User: The target is a DUF6438 domain-containing protein from Flavobacterium, possibly a single domain of it: MRKAILLIIITQFLANCSSGKINSRFEKMIFHTSKCFGTCPEYHLELNQNKKIKLYIEKAYQNYKIDSTRIGFYRGKLDKETYNEFLSILEKIDLEKSGTKAPPVEPNTITLSEGSQLTLILYIDNKRKPMRYIYPAGLMQDLMAFLYKISKDKSLTKVNEKLEIESLN

The starting nanobody, numbered sequentially like the target, is: QVQLVESGGGLVQAGGSLRLSCAASGSNFEDYSPGWYRQAPGKQRELVAAINNLGEIKYADSVKGRFTISRDNAKNTVYLQMNSLKPGDTAVYYCNLLLNDELLLEQYWGQGTQVTVSS

In silico complex, binder last:
Amino acid sequence: MRKAILLIIITQFLANCSSGKINSRFEKMIFHTSKCFGTCPEYHLELNQNKKIKLYIEKAYQNYKIDSTRIGFYRGKLDKETYNEFLSILEKIDLEKSGTKAPPVEPNTITLSEGSQLTLILYIDNKRKPMRYIYPAGLMQDLMAFLYKISKDKSLTKVNEKLEIESLN
Amino acid sequence: QVQLVESGGGLVQAGGSLRLSCAASGSNFEDYSPGWYRQAPGKQRELVAAINNLGEIKYADSVKGRFTISRDNAKNTVYLQMNSLKPGDTAVYYCNLLLNDELLLEQYWGQGTQVTVSS
């Protein structure tokens, strides 16, 4: 009876270690976009588990023209609905295990030289997962489209201080 | 529907000149980044020259100082002036229109025009 109870408890703990809800497993995400041969903005964003945003806009565009008024550092906080939308996207990626594999080796050299390089640094399950893409597909495109959207979130307020945002070296 | 009409290819002796033109229709041309690419037999297609919607220009190292790309937004046309042509410039030359903005990538290709440089 004692051994059977102990085995059940151990089995329940092992089953629960990797099945926690996404909001308790997520710590933060960093998003970087590079220049391209075109009108690709250069955003540097951190979103954390407290729904807080740090953003550095290095280059921005409006209607295919440079928008220097957006350049600078910003702080913000997502509302609950928008943050839960983010977590829903992240949960779909985690369930399909697409976020655990290296991104596909992408395309002929012509397209690669013209595209923006997109970098994610995901802190989840006490692990740091860096990922890089040019022209992401599927659920990863949905995530990056969402990250572009929140780089324009209405909660963002320009600040006069330089903000520290992690980069890949 | 975007359509690209290329012209100006042909046979020329080494040291000669050609001017390629590519007229675009069915798009807001000024938002696009047109360019010229070339492909010789047995080789991969390579960038020759491109000019983006902000006026920035790229050239392949092999053509710098000899080729000049330009655009006329009023005529929806991109040009490649090719001077001091060498036999190594022999290839099919393709016009390309690129729209590159955040996650948006649209590309359109011409059918190509042959350039042959005889020695």

Where do they meet?

Reply: The nanobody's CDR2 lies against the target's loop residues Phe37, Thr39 and Tyr61, while CDR1 reaches Phe37 and Tyr64. CDR3 stretches from Tyr64 across to Tyr135, Pro136 and a helix bearing Met144, Ala145 and Tyr148. All structures and binding effects here, however plausible, are computed rather than measured.

User: The first candidate has aspartate in place of Asn53 in CDR2 and valine in place of Leu99 in CDR3. Asn53 grazes the target's Gly38, Thr39 and Tyr64, and Leu99 rests on Tyr64. How does it fare?

Reply: It ranks lower than the start. Asp53 settles against Thr39 and Tyr64, but Val99 has no steady contact, and the binder's Asn100 loses its backbone hydrogen bond to Thr39. Valine may be too short, though either substitution could be responsible.

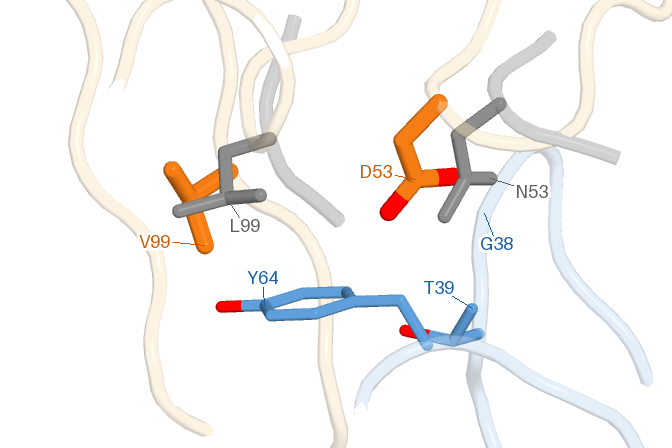
Aspartate in place of Asn53 and valine in place of Leu99, with old side chains gray, new ones orange and the target's Gly38, Thr39 and Tyr64 blue. The close-ups each come from a single predicted structure, whose polar contacts are dashed; the text counts only contacts that most of the models share.

User: What about asparagine in place of Leu98, a CDR3 residue that only brushes the target's Phe37 and Glu114?

Reply: The ranking hardly moves, so the start remains the current lead. Asn98 and the binder's Tyr37 both pick up the target's Leu112, without evident benefit.

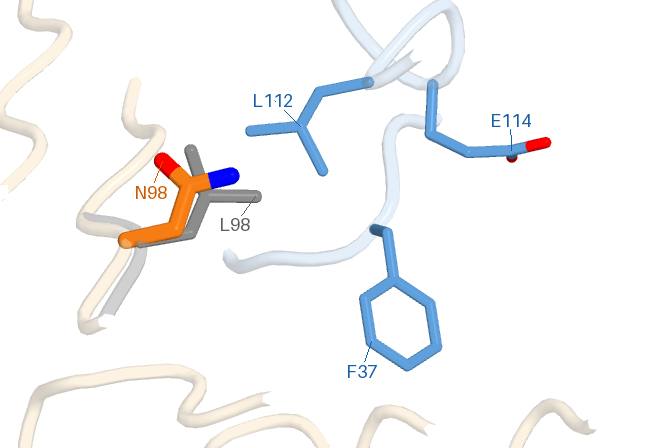
Asparagine in place of Leu98, with the target's Phe37, Leu112 and Glu114.

User: In CDR3, Asn100 touches the target's Cys36 and hydrogen-bonds with the backbone of Thr39 and Glu114. What does phenylalanine in place of Asn100 do?

Reply: It comes out about level. The ring lies against the target's Cys36, Cys40 and Gly115, and that packing may offset the lost hydrogen bonds.

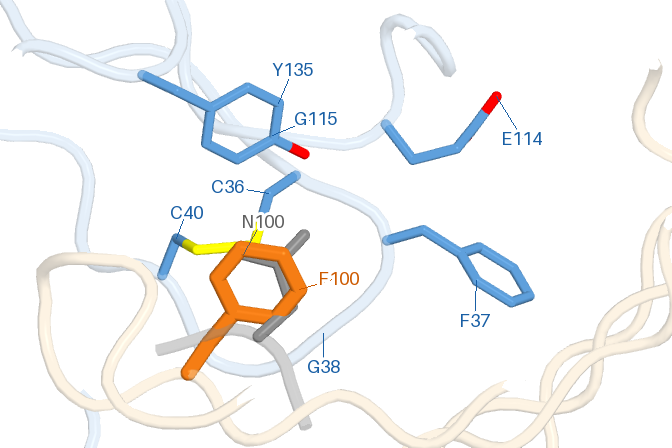
Phenylalanine in place of Asn100, with the target's Cys36, Cys40, Glu114 and Gly115.

User: And phenylalanine in place of Lys58? That CDR2 lysine leans on the target's Phe37 and forms a salt bridge with Glu114.

Reply: Again there is little difference. Phe58 keeps the Phe37 contact, and the binder's Leu47 gains the target's Leu112. The salt bridge appears replaceable.

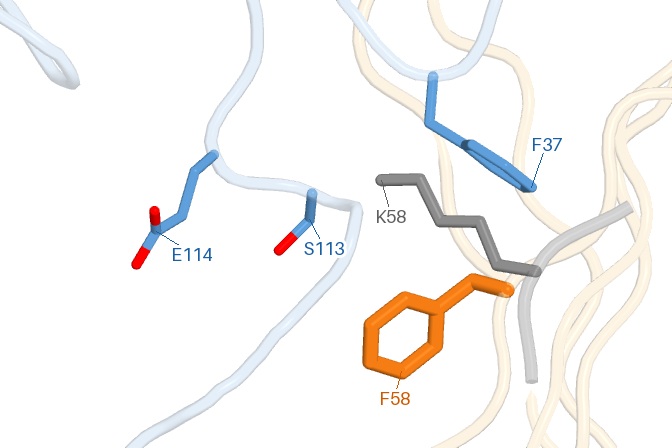
Phenylalanine in place of Lys58, with the target's Phe37 and Glu114.

User: Take histidine in place of Asp101 with isoleucine in place of Leu104, both in CDR3. Asp101 sits against the target's Tyr64, while Leu104 has no lasting contact.

Reply: This candidate ranks higher and becomes the current lead. His101 keeps Tyr64 and hydrogen-bonds to the target's Thr39, including its backbone, while Ile104 just grazes Tyr135. Histidine can donate hydrogen bonds where aspartate normally cannot, which may help, but neither substitution is tested alone.

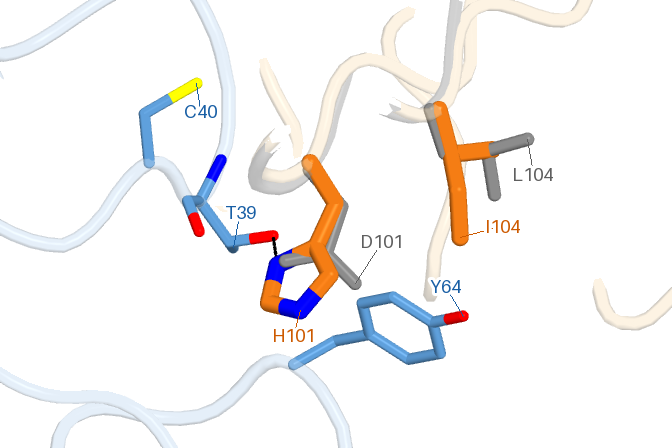
Histidine in place of Asp101 and isoleucine in place of Leu104, with the target's Thr39, Cys40 and Tyr64.

User: In this lead, Leu98 contacts the target's Leu112 and Ser113, and Leu99 contacts Tyr64. How about phenylalanine in place of Leu98 and asparagine in place of Leu99?

Reply: The pair ranks lower. Asn99 stays on Tyr64 and adds a hydrogen bond to it, but Phe98 only skims the target's Phe37 and Tyr135, and the binder's Leu103 loses Pro136. The lost packing may outweigh the polar gain, though the blame cannot be assigned to one substitution.

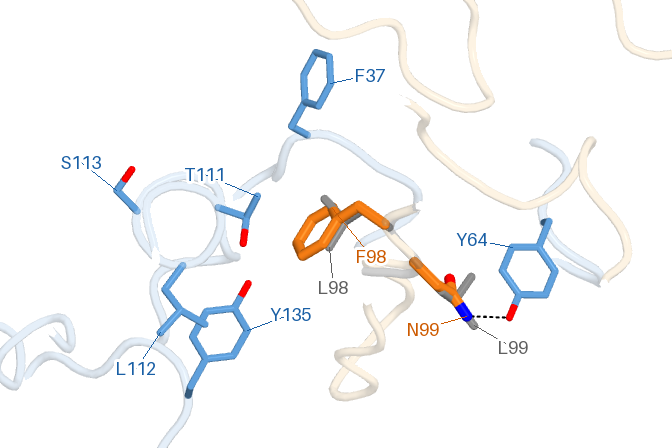
Phenylalanine in place of Leu98 and asparagine in place of Leu99, with the target's Phe37, Tyr64, Leu112 and Tyr135.

User: Ser33 in CDR1 touches the target's Phe37. What happens with aspartate in place of Ser33?

Reply: It ranks below the current lead. Asp33 still meets Phe37, and the binder's Asn52 gains a hydrogen bond to that residue's backbone. The contacts show no loss, but a negative charge may be costly beside an aromatic ring.

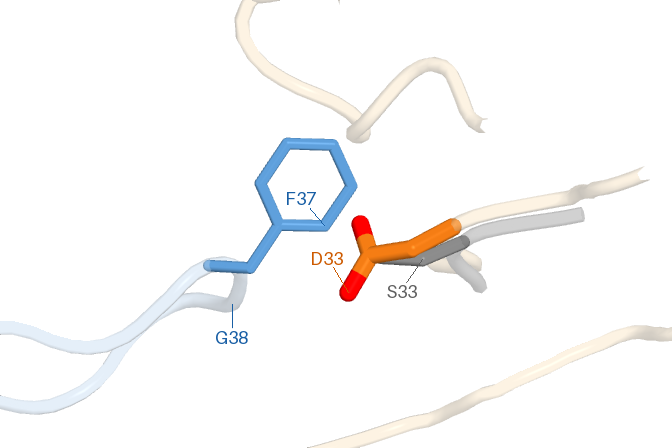
Aspartate in place of Ser33, with the target's Phe37 and Gly38.

User: Leu103 in CDR3 nestles among the target's Pro136, Met144, Ala145 and Tyr148. What of phenylalanine in place of Leu103?

Reply: That ranks lower. Phe103 keeps those partners and also reaches Leu118 and Gln141, but the binder's Leu98 comes off the target's Leu112. In this setting, the larger ring may disturb the rest of CDR3.

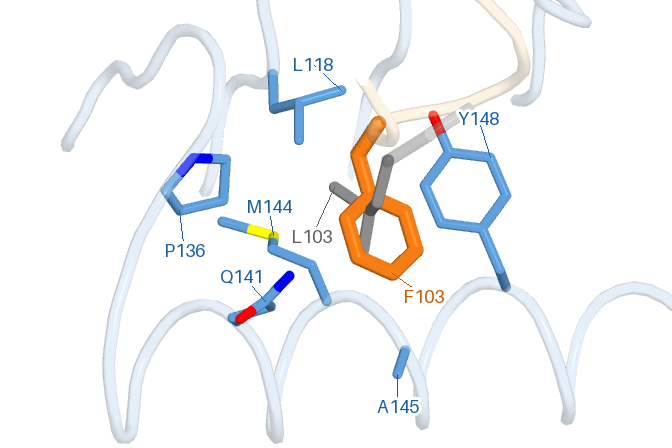
Phenylalanine in place of Leu103, with the target's Leu118, Pro136, Gln141, Met144, Ala145 and Tyr148.

User: Its neighbor Glu102 lies on the target's Pro41 and Tyr148 and makes a salt bridge with Lys152. How does proline in place of Glu102 do?

Reply: It ranks higher and takes over as the current lead. The nanobody shifts position, and Pro102 sits against the target's Cys40 and Tyr148, without the salt bridge. The binder's Asp31 now hydrogen-bonds to Tyr64 and its Asn53 to Thr39, while its Asn52 reaches Gly38. Proline restricts the backbone and may hold CDR3 in a shape that suits this placement.

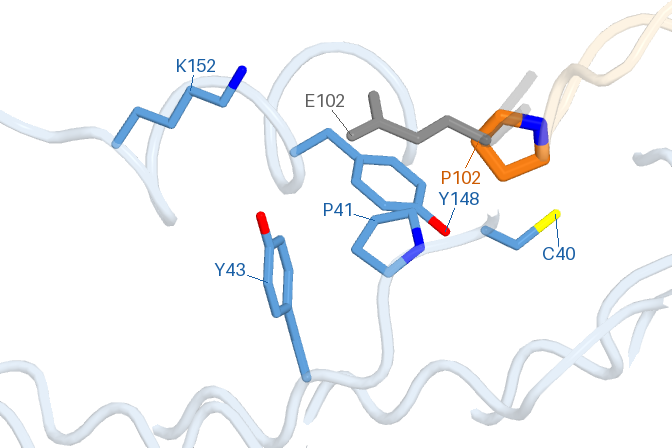
Proline in place of Glu102, with the target's Cys40, Pro41, Tyr148 and Lys152.

User: With Asn52 of CDR2 now against the target's Phe37 and Gly38, what about glutamine in place of Asn52?

Reply: The candidate ranks lower. Gln52 touches the same residues, but the binder's Asn53 and Gln107 lose their hydrogen bonds to the target's Thr39 and Thr111, respectively. The extra length probably nudges the interface out of line.

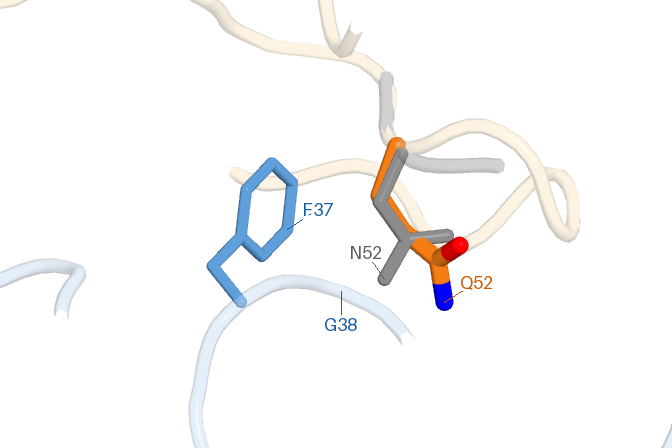
Glutamine in place of Asn52, with the target's Phe37 and Gly38.

User: Leu103 retains its hydrophobic partners and now has a backbone hydrogen bond with the target's Gln141. How does phenylalanine in place of Leu103 fare on this lead?

Reply: This time it roughly ties, and leucine stays. Phe103 covers the same patch and packs against Gln141, without the hydrogen bond. The shifted placement may accommodate the ring better, but extra bulk helps in neither setting.

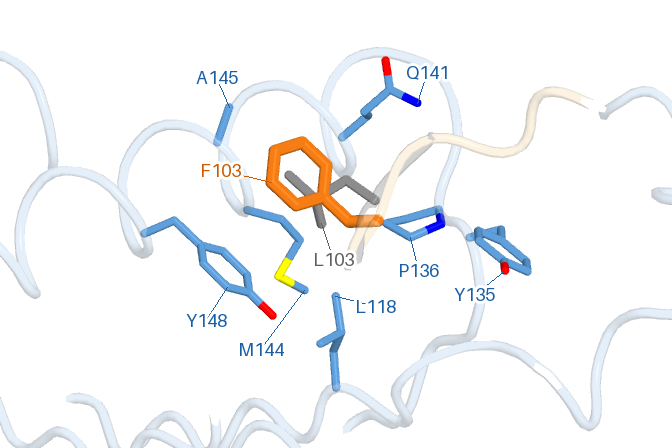
Phenylalanine in place of Leu103, with the target's Pro136, Gln141, Met144, Ala145 and Tyr148.

User: And leucine in place of Pro102, which rests on the target's Cys40 and Tyr148?

Reply: It ranks far lower. Leu102 touches Pro41 and Tyr148, as glutamate does, and the binder loses the Asp31 and Asn53 hydrogen bonds and the Gly38 contact that come with proline. This suggests that proline's shape matters more than simply being hydrophobic.

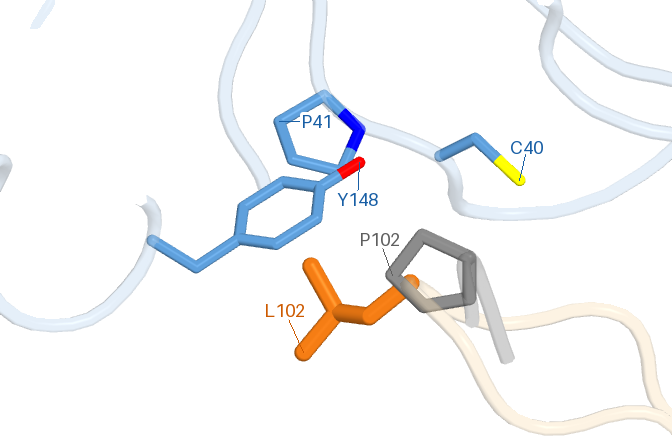
Leucine in place of Pro102, with the target's Cys40, Pro41 and Tyr148.

User: Asn53 lies against the target's Thr39 and Tyr64, hydrogen-bonding to the threonine. What does tyrosine in place of Asn53 give?

Reply: A lower ranking. Tyr53 keeps only Tyr64, while the binder's Asn52 loses Gly38 and its Leu54 loses Tyr61. The bulky ring may push CDR2 away.

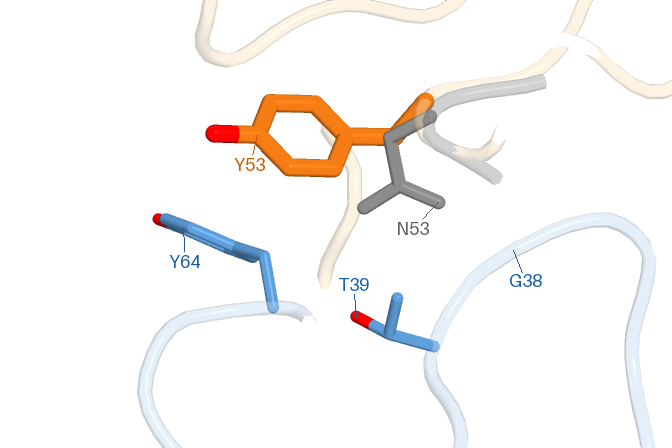
Tyrosine in place of Asn53, with the target's Gly38, Thr39 and Tyr64.

User: How about valine in place of Asn53, starting from those same contacts?

Reply: This one ranks higher and is now the current lead. Val53 also keeps only Tyr64, but its neighbors hold their contacts, and the binder's Gln107 gains a hydrogen bond to the backbone of the target's Asn108. Both valine and tyrosine give up the Thr39 bond, so compact size probably makes the difference.

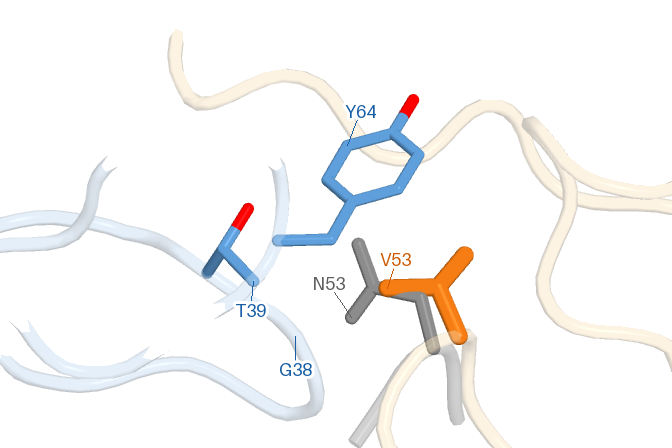
Valine in place of Asn53, with the target's Gly38, Thr39 and Tyr64.

User: Asp31 in CDR1 hydrogen-bonds to the target's Tyr64. What about glutamate in place of Asp31?

Reply: The ranking is essentially unchanged. Glu31 loses the bond and only brushes Tyr64, so the bond may contribute little.

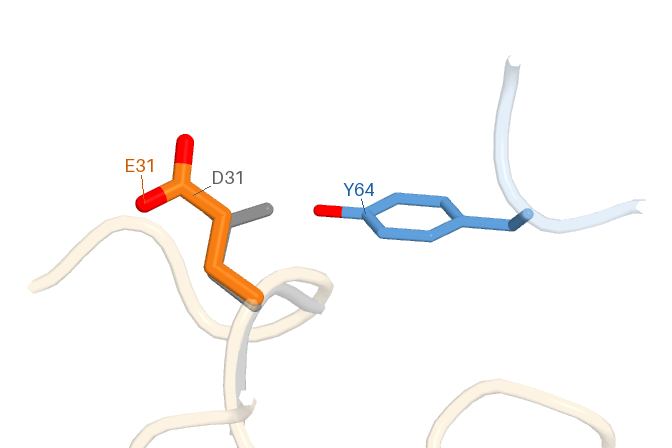
Glutamate in place of Asp31, with the target's Tyr64.

User: And tryptophan in place of Asp31, the same partner of Tyr64?

Reply: It too ranks about even, and aspartate stays. Trp31 makes only glancing contact with Tyr64, suggesting a tolerant position at the rim.

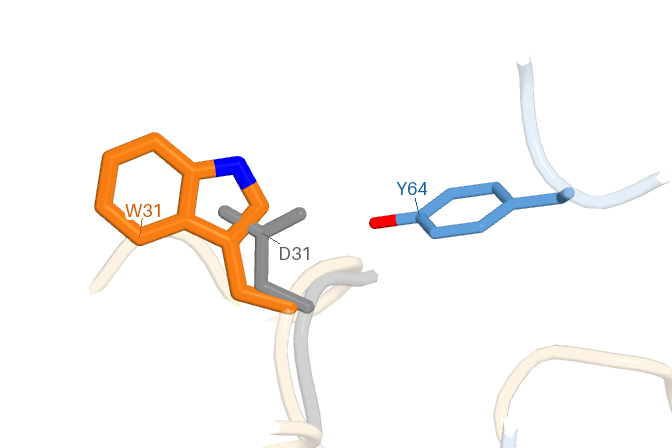
Tryptophan in place of Asp31, with the target's Tyr64.

User: Which design is best overall?

Reply: The current lead, which carries Val53, His101, Pro102 and Ile104, ranks far higher than the start and has a confidently predicted interface. Its sequence is: QVQLVESGGGLVQAGGSLRLSCAASGSNFEDYSPGWYRQAPGKQRELVAAINVLGEIKYADSVKGRFTISRDNAKNTVYLQMNSLKPGDTAVYYCNLLLNHPLILEQYWGQGTQVTVSS

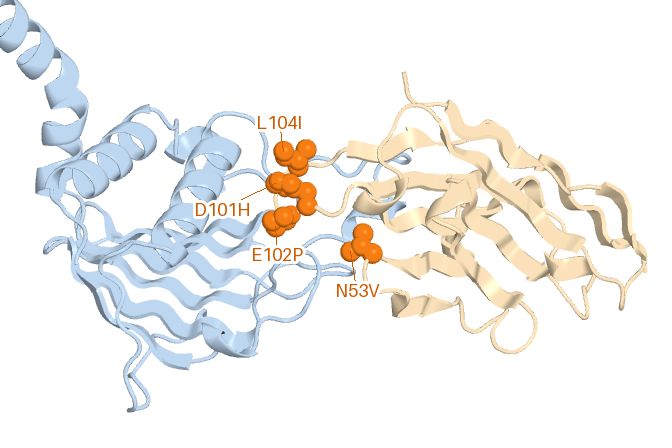
The whole final complex, with the target pale blue, the binder pale orange and side chains that differ from the start as orange spheres.

User: So what does this target want from a binder?

Reply: In CDR3, the predictions favor proline at 102 against the target's Cys40 and Tyr148, with leucine at 103 in the hydrophobic patch of Pro136, Met144, Ala145 and Tyr148. His101 and Ile104 are supported only as a pair, and neither has a steady target contact in the final model. There the binder's Asn100 hydrogen-bonds to Thr39, and its Leu105 rests on Tyr135.

In CDR2, they favor asparagine at 52 beside the target's Phe37 and Gly38, and a compact hydrophobic side chain at 53 against Tyr64. Elsewhere, the binder's Gln107 hydrogen-bonds to Asn108 and Thr111, and its framework residues Tyr37, Arg45 and Trp109 gather around Ile110. Binder position 31 looks permissive, and neither starting salt bridge appears essential.

The predictions weigh against aspartate at 33, extra length at 52, a bulky ring at 53 and, above all, leucine in place of Pro102.